# Shaping a nanobody against a DUF433 protein

The target was a bacterial DUF433 domain-containing protein.

Target sequence: MKREDVFHRDPEILGGTPVFTGTRVPVDSLIQHLRHGKRIDEFLDDFPSVEREQAEAFLQLAEESVLAEEPPPPAT

Starting nanobody, numbered sequentially along the chain: EVQLVESGGGLVQPGGSLRLSCAASGYTLSNKAVGWYRQAPGKGREFVAAIISESNINYADSVKGRFTISRDNSKNTVYLQMNSLRAEDTAVYYCAALVPRSDGGFYWGQGTQVTVSS

This is the structural model for those sequences.
């Protein structure tokens, strides 16, 4: 699934916060669900416009971003 | 039944301050995305500010540095503190909340009038 199929920004939707593509549901809403002990199935029930594939792909993109992060080079 | 009620609007001089409140019933605002929009006469509704989560807040460029959005979960209420008000801030201010199981729509309050005039 391409990154653009997972999330996008629209300035008219909450000021351009990333939302799952084709929805008004912020990707951050999934993170807050999980942080508060709710399962991904509960999130998808609450926001049926979000596809499971999109939610899972977002979590993978988030992991990949952390795994790819490099420490800043030392200053001379 | 979900209901959003805005309050705190009024008439204020340029440079003045107001605090708007958005109180929810039938829906818990904590950890939910909530936004403020405004509509001036004869214009479209425009984005003002949103709290997506405690660490994720957006402002329209026209209000950055003057307006602050915040949330009090114990009162199920979102606030918009408006400082250094200008005539162009005159509008009806609407609270919008993302509701679970909504078909991509927001729940909207009825609005509160803010008038900035000498």
């Amino acid at each position: 699934m391409k990154r653009e199929d997972v999330f996008h920004r629209d300035p008219e939707i909450l000021g351009g916060t990333p939302v799952f593509t084709g929805t008004r549901v912020p990707v951050d809403s999934l993170i807050q669900h999980l942080r508060h002990g709710k399962r991904i199935d509960e999130f998808l029930d609450d926001f049926p416009s979000v596809e499971r594939e999109q939610a899972e792909a977002f979590l993978q993109l988030a992991e990949e971003s952390v795994l790819a992060e490099e420490p800043p080079p030392p200053a001379t | 039944e979900v209901q959003l009620v805005e309050s705190g609007g009024g008439l204020v001089q340029p440079g003045g301050s107001l605090r708007l409140s958005c109180a929810a019933s039938g829906y818990t605002l904590s950890n939910k995305a909530v936004g403020w929009y405004r509509q001036a006469p004869g214009k479209g509704r425009e984005f003002v500010a949103a709290i997506i989560s405690e660490s994720n807040i957006n402002y329209a460029d026209s209000v950055k540095g003057r307006f602050t959005i915040s949330r009090d979960n114990s009162k199920n209420t979102v606030y918009l503190q408006m400082n250094s008000l200008r005539a162009e801030d005159t509008a009806v201010y609407y609270c919008a909340a993302l509701v679970p199981r909504s078909d991509g729509g927001f729940y909207w309050g009825q609005g509160t009038q803010v008038t900035v005039s000498s």

All structures and outcomes here were computed predictions, not laboratory measurements.

## Trial 1: I52T and G105Q

The starting nanobody was the first template, the design on which replacements were made. Its Ile52, in CDR2, rested against target Thr17, Pro26 and Asp28, while Gly105, in CDR3, grazed target Arg24. The predicted annotation for I52T with G105Q was affinity-reducing, and the template stayed.

Thr52 hydrogen-bonded to target Asp28 but no longer packed against Thr17. The new bond may not have repaid the lost nonpolar contact, although Gln105 could also have contributed.

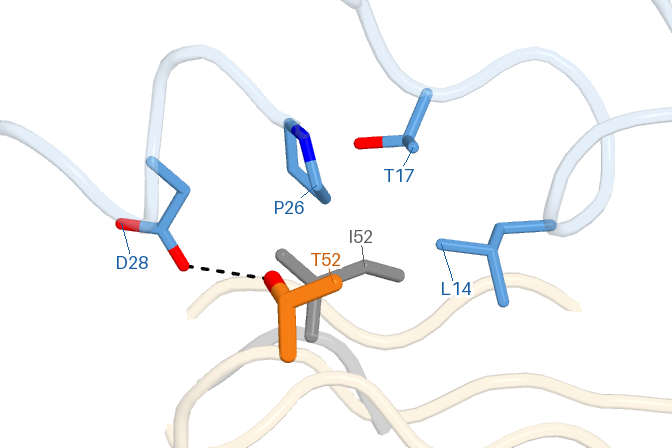
I52T is shown with the old side chain gray, the new one orange, and target Leu14, Thr17, Pro26 and Asp28 blue. These views use one predicted model apiece and draw its polar contacts as dashes; the discussion ignores those that don't recur across predictions.

## Trial 2: A50I and N58T

In CDR2, Ala50 lay against target Leu14, and Asn58 hydrogen-bonded to that leucine's backbone. When A50I and N58T were introduced, the prediction was much looser binding, so neither was kept.

The variant could not be placed reliably on the target. One possibility is that a branched isoleucine crowded the space that alanine had left for target Leu14.

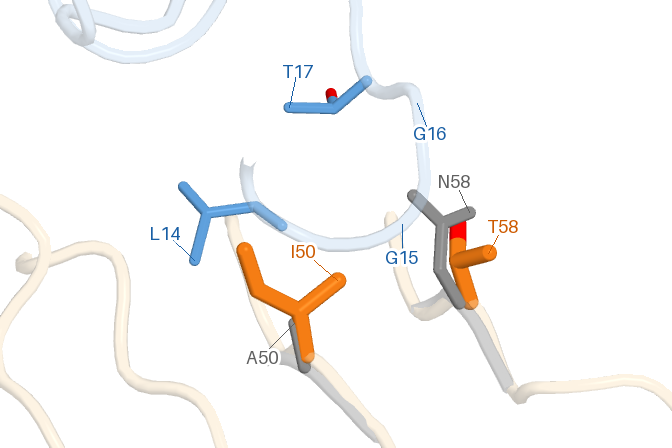
A50I and N58T are laid onto the template's pose beside target Leu14, Gly15, Gly16 and Thr17.

## Trial 3: N56K and G104E

Binder Asn56 hydrogen-bonded to target Asp28, and binder Gly104 brushed target Arg24. The modelled effect of N56K with G104E on binding was roughly neutral, leaving the template unchanged.

Lys56 found no lasting partner and Glu104 only skimmed target Arg24, so neither charge formed a salt bridge. Binder Ser53 also lost its bond to target Asp28, which suggests that the polar contacts there were not individually essential.

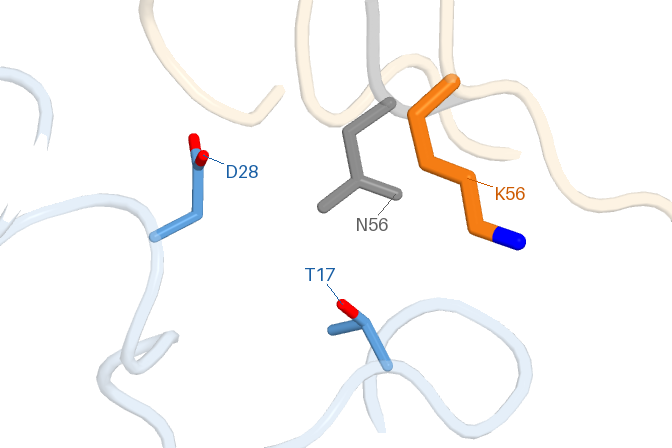
N56K is shown with target Thr17 and Asp28.

## Trial 4: N58S and L98W

Binder Asn58 bonded to the backbone of target Leu14, while Leu98, in CDR3, sat against target Val25, Pro26 and Phe47. Computed for N58S with L98W was far weaker binding, and the pair was discarded.

No dependable arrangement of the complex emerged. Tryptophan may have been too large for the nonpolar patch that held leucine, but its effect was not separated from that of Ser58.

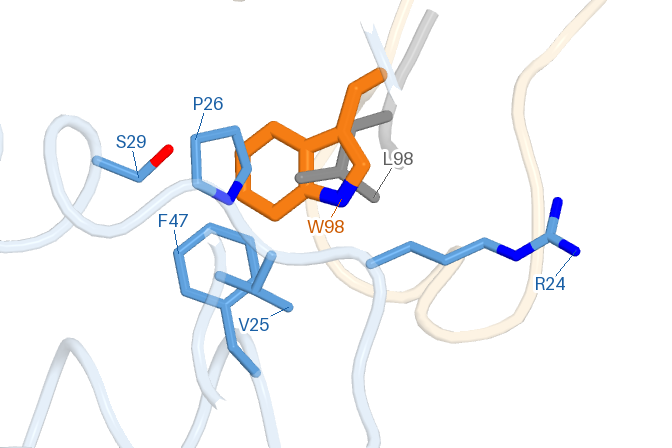
L98W is shown among target Arg24, Val25, Pro26 and Phe47.

## Trial 5: A33T and L98S

Ala33, in CDR1, lightly touched target Leu14 and Pro26, and binder Leu98 covered the patch around target Val25. A33T with L98S was annotated as reducing predicted affinity and was not retained.

Thr33 packed against target Leu14, but Ser98 made no steady contact. Binder Asp103 gained bonds to target Ser49, while bonds to target His36 and Glu12 disappeared. A small polar serine probably left the nonpolar patch poorly covered.

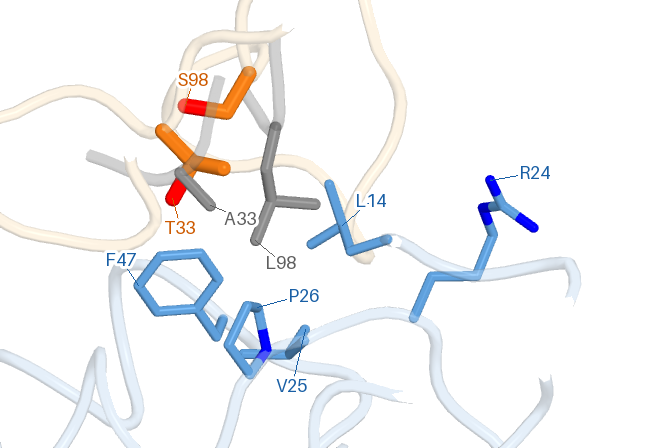
A33T and L98S are shown with target Leu14, Val25, Pro26 and Phe47.

## Trial 6: N31D and D103M

Asn31, in CDR1, touched and hydrogen-bonded to target His36, whereas Asp103, in CDR3, had no regular partner. With N31D and D103M introduced, predicted binding held about steady, and the template remained.

Asp31 let go of target His36, and Met103 settled against target Pro48 and Ser49. The loss and gain may have cancelled, or both may have mattered little.

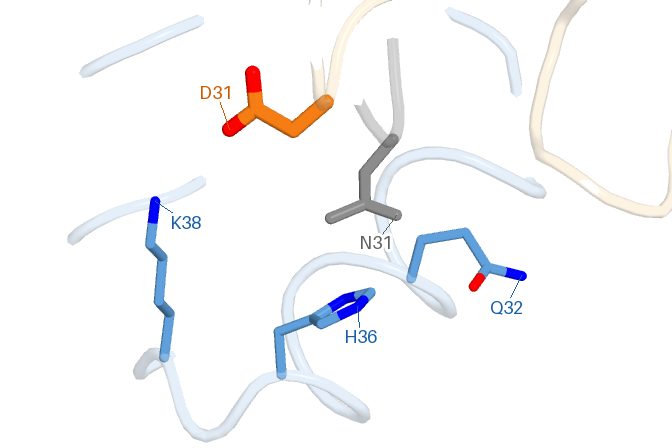
N31D is shown near target Gln32, His36 and Lys38.

## Trial 7: L29S and K32Y

Neither Leu29 nor Lys32, both in CDR1, touched the target consistently. The effect of L29S with K32Y on predicted binding was favorable, and this variant became the template.

Tyr32 hydrogen-bonded to target Asp46 and packed against target Phe47, while Ser29 stayed out of contact. Tyrosine suits such a site because it offers a ring to the aromatic neighbor and a hydroxyl to the carboxylate. That is a plausible source of the gain, though neither replacement was tested alone.

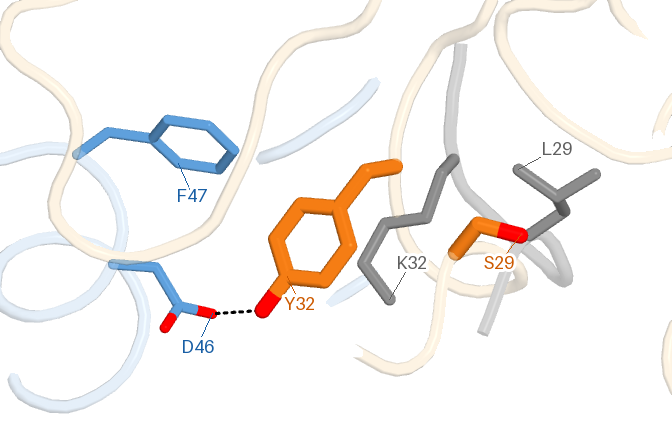
K32Y and L29S are shown with target Asp46 and Phe47.

## Trial 8: N58R and D103G

Binder Asn58 still bonded to the backbone of target Leu14, and binder Asp103 just reached target Ser49. Computed binding was essentially unaltered by N58R with D103G, and neither was adopted.

Arg58 lay along target Gly15 and Thr17, close to the like charge of target Arg9, while Gly103 remained marginal. The new packing may have offset the lost backbone bond and any repulsion.

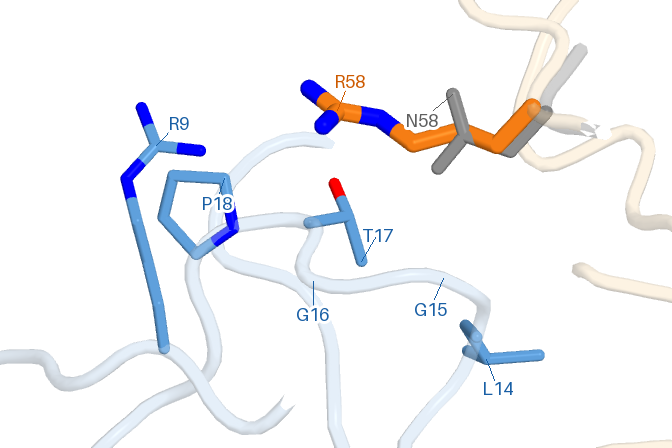
N58R is shown with target Arg9, Leu14, Gly15 and Thr17.

## Trial 9: S53F and L98Y

Ser53, in CDR2, bonded to target Asp28 and touched Gln32, while binder Leu98 now met target Arg24, Pro26 and Phe47. The predicted annotation for S53F with L98Y was strongly affinity-reducing, so the template stood.

The binding geometry was too uncertain to assign contacts. As with tryptophan earlier, a large ring at binder position 98 may have overfilled the site, with Phe53 possibly adding to the crowding.

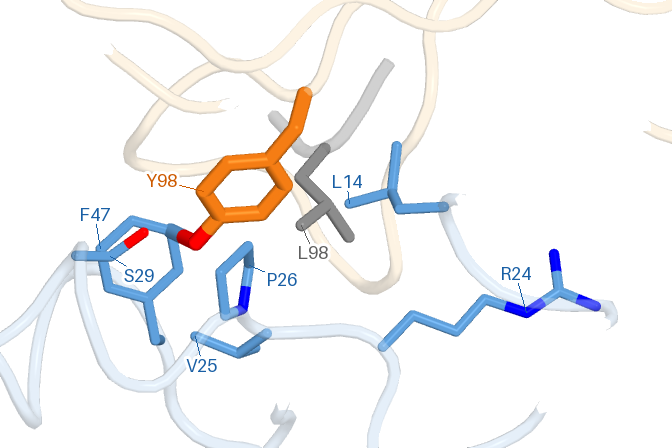
L98Y is shown among target Arg24, Val25, Pro26 and Phe47.

## Trial 10: N56Y and L98E

Binder Asn56 bonded to target Asp28, and binder Leu98 rested on target Arg24, Pro26 and Phe47. Introducing N56Y and L98E gave looser modelled binding, and both were dropped.

Tyr56 leaned on target Thr17 and Pro18 instead of bonding to Asp28. Glu98 still reached target Pro26 and Phe47, but a carboxylate is costly to remove from water and was probably a poor match for those nonpolar rings.

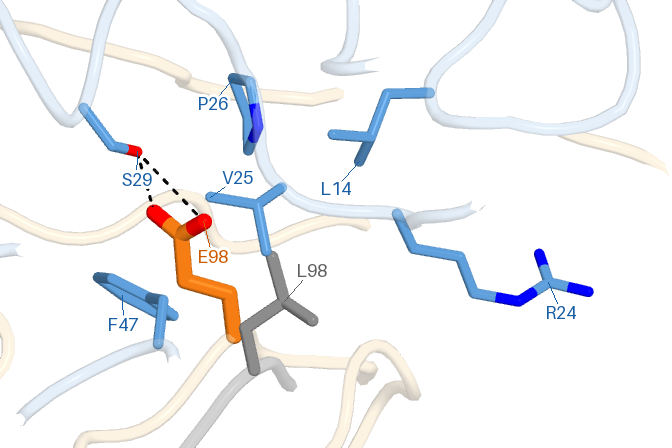
L98E is shown with target Arg24, Val25, Pro26 and Phe47.

## Trial 11: S53F and G104A

Binder Ser53 engaged target Asp28 and Gln32, and binder Gly104 shared a backbone hydrogen bond with target Arg24. The computed effect of S53F with G104A on binding was detrimental, and the template was kept.

Phe53 spread over target Asp28, Ser29 and Gln32, and Ala104 lost the backbone bond. Binder Ile52 and Asn56 lost contacts with target Asp28, as Tyr32 lost its bond to target Asp46. The added bulk may have nudged the nanobody away from several partners at once.

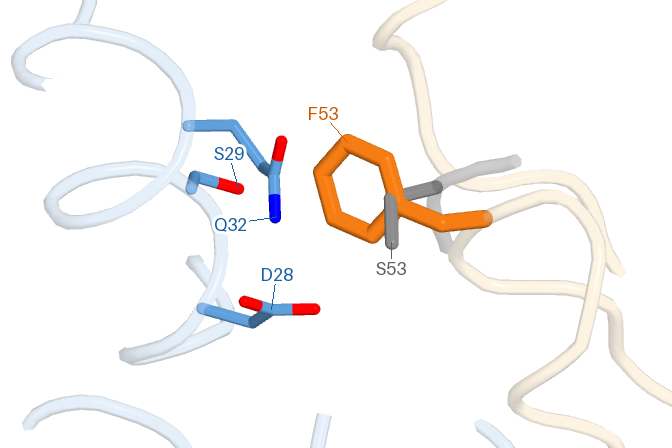
S53F is shown beside target Asp28, Ser29 and Gln32.

## Trial 12: I52Q and N56Q

Binder Ile52 nestled among target Leu14, Thr17, Pro26 and Asp28, with binder Asn56 bonded to the last. Far weaker binding was computed for I52Q with N56Q, and neither went forward.

No trustworthy complex was obtained. Since position 56 had tolerated lysine, the likelier cause was exchanging a branched hydrocarbon at 52 for a flexible polar amide.

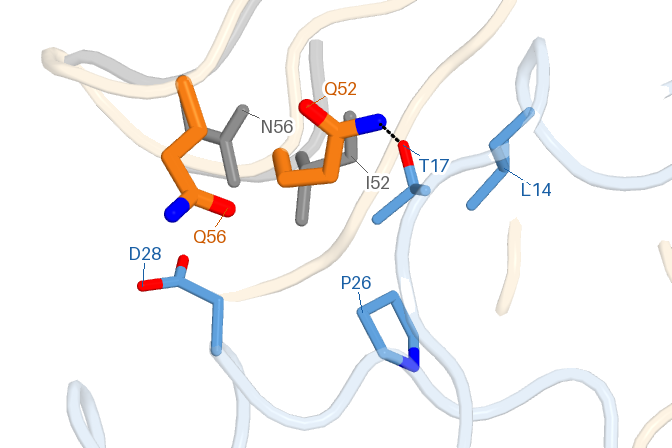
I52Q and N56Q are shown with target Leu14, Thr17, Pro26 and Asp28.

## Trial 13: N56F and N58R

The CDR2 asparagines bonded to the target, Asn56 to its Asp28 and Asn58 to its Leu14 backbone. The prediction annotated N56F with N58R as affinity-reducing, and the pair was set aside.

Phe56 touched target Asp28 without a hydrogen bond, and Arg58 sat near target Arg9 without the packing seen in trial 8. Each asparagine had been replaced before at little apparent cost, so losing both bonds together may have been harder to absorb.

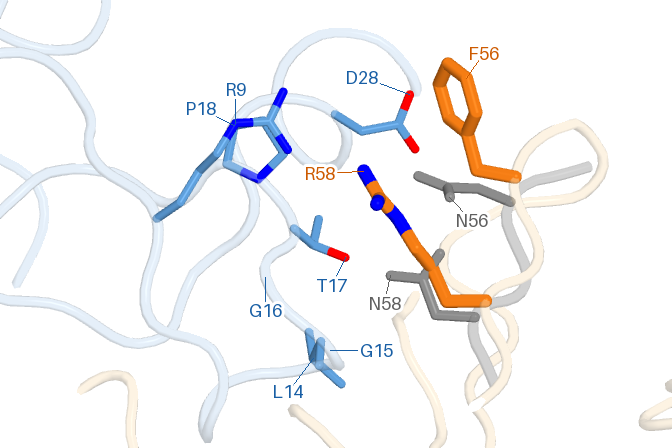
N56F and N58R are shown with target Arg9, Leu14, Thr17 and Asp28.

## Trial 14: A33P and V34M

In CDR1, Ala33 grazed target Leu14 and Pro26, and Val34 had no stable target contact. When A33P and V34M were introduced, the prediction was tighter binding, and both entered the template.

Pro33 packed against target Pro26 and Met34 stayed out of contact, while binder Asn56 lost its bond to target Asp28. Proline may have added nonpolar surface and stiffened the loop, though an internal contribution from Met34 remained possible.

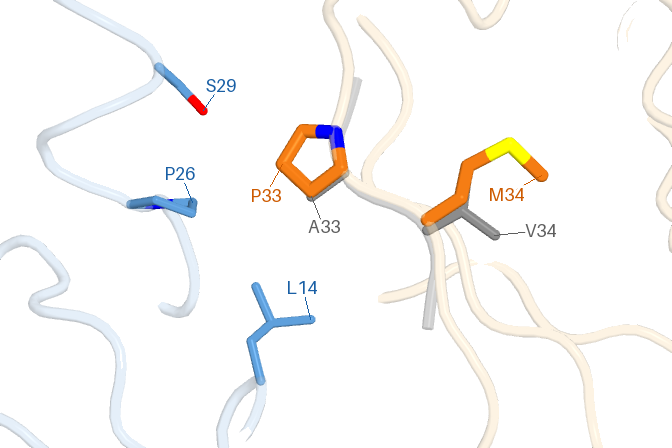
A33P and V34M are shown with target Leu14, Pro26 and Ser29.

## Trial 15: S102F and G104E

In CDR3, Ser102 brushed target Asp46, Phe47 and Pro48, and Gly104 skimmed target Arg24, Val25 and Ser49. The predicted effect of S102F with G104E on binding was favorable, making this variant the template.

Their own contacts did not explain the gain, as Phe102 had no steady partner and Glu104 hardly met target Arg24. Between them, however, binder Asp103 gained packing against target Val25 and Phe47 and a bond to the target's Ser49 backbone, suggesting a repositioned loop.

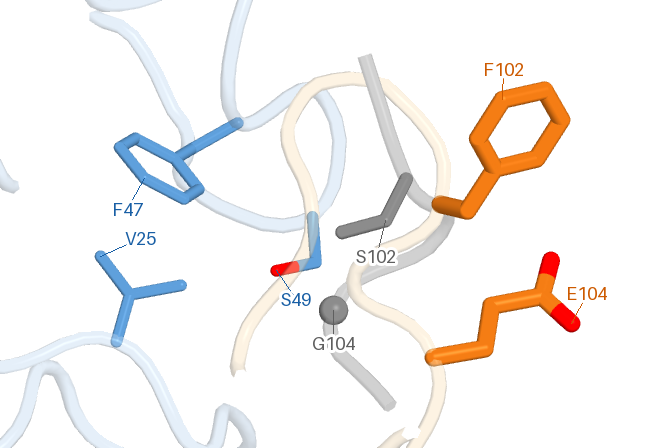
S102F and G104E are shown with target Val25, Phe47 and Ser49.

## Trial 16: I52P and F106L

Binder Ile52 contacted target Leu14, Thr17, Pro26 and Asp28, while Phe106, in CDR3, lay against target Leu14 and Arg24. Computed for I52P with F106L was much weaker binding, and the template stayed.

Pro52 and Leu106 made only glancing contacts. Shrinking both side chains probably loosened the packing around target Leu14, and proline may also have distorted the CDR2 backbone.

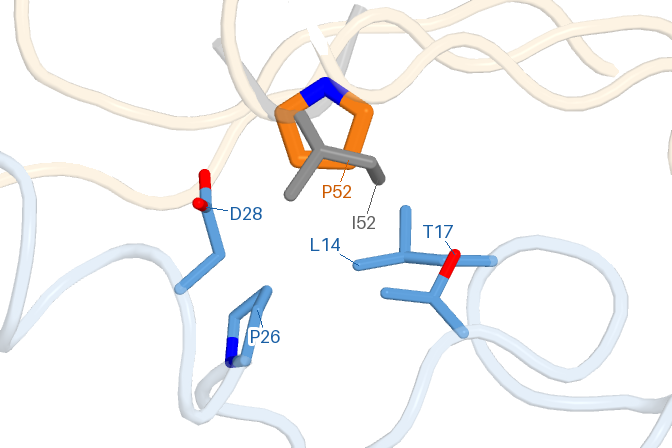
I52P is shown with target Leu14, Thr17, Pro26 and Asp28.

## Trial 17: Y32V and P33A

Binder Tyr32 engaged target Asp46 and Phe47, and binder Pro33 rested on target Pro26. The computed annotation for Y32V with P33A was affinity-reducing, so neither was kept.

Val32 had no lasting contact, Ala33 only grazed target Leu14 and Pro26, and binder Asp103 lost part of its hold. This supported a role for the two CDR1 rings without separating their shares.

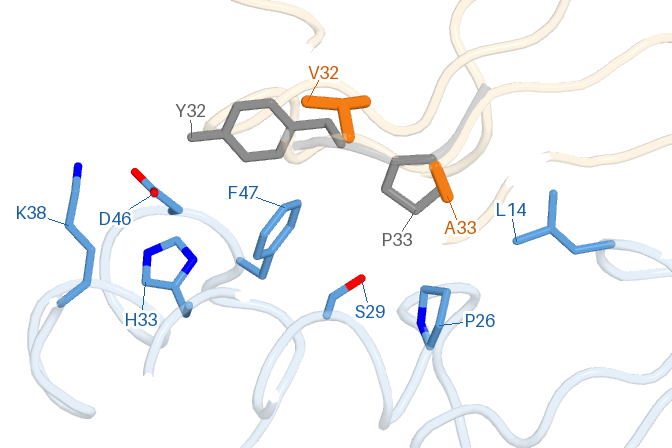
Y32V and P33A are shown with target Leu14, Pro26, Asp46 and Phe47.

## The resulting design and the target's preferences

The best design came from trial 15 and carried L29S, K32Y, A33P, V34M, S102F and G104E. It was predicted to bind far better than the starting nanobody, with a confidently modelled interface.

Final sequence: EVQLVESGGGLVQPGGSLRLSCAASGYTSSNYPMGWYRQAPGKGREFVAAIISESNINYADSVKGRFTISRDNSKNTVYLQMNSLRAEDTAVYYCAALVPRFDEGFYWGQGTQVTVSS

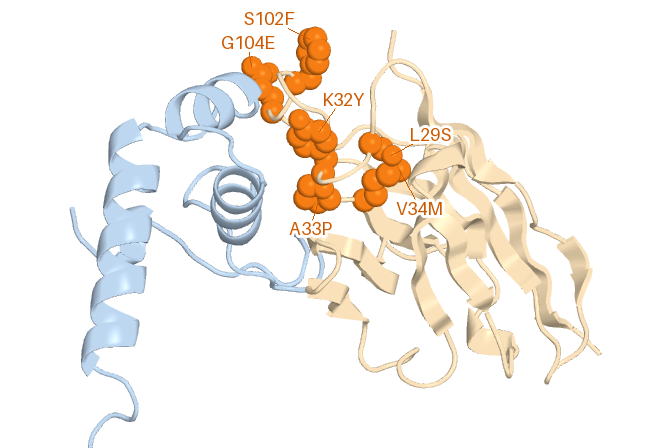
The final complex is shown with the target pale blue, the binder pale orange, and side chains that differ from the start as orange spheres.

The predictions favored a closely fitted nonpolar center, with binder Ile52 and Leu98 covering target Leu14, Val25, Pro26 and Phe47. Binder Phe47, Ala50 and Phe106 surrounded target Leu14, and a proline at 33 met target Pro26. At binder position 32, they favored a ring bearing a hydrogen-bond donor, able to engage target Phe47 and Asp46 together.

Polar contacts framed this center. Binder Tyr37 and Asn58 bonded to the target backbone around Leu14, a small Ser53 to target Asp28, the Arg101 backbone to that of target Asp46, and Asp103 to target Ser49.

The predictions disfavored polar residues or proline at binder position 52, large aromatic, small polar or acidic residues at 98, added bulk at 50 or 53, and replacing Asn56 and Asn58 together. Because every trial changed two residues, these preferences for single positions remained inferences.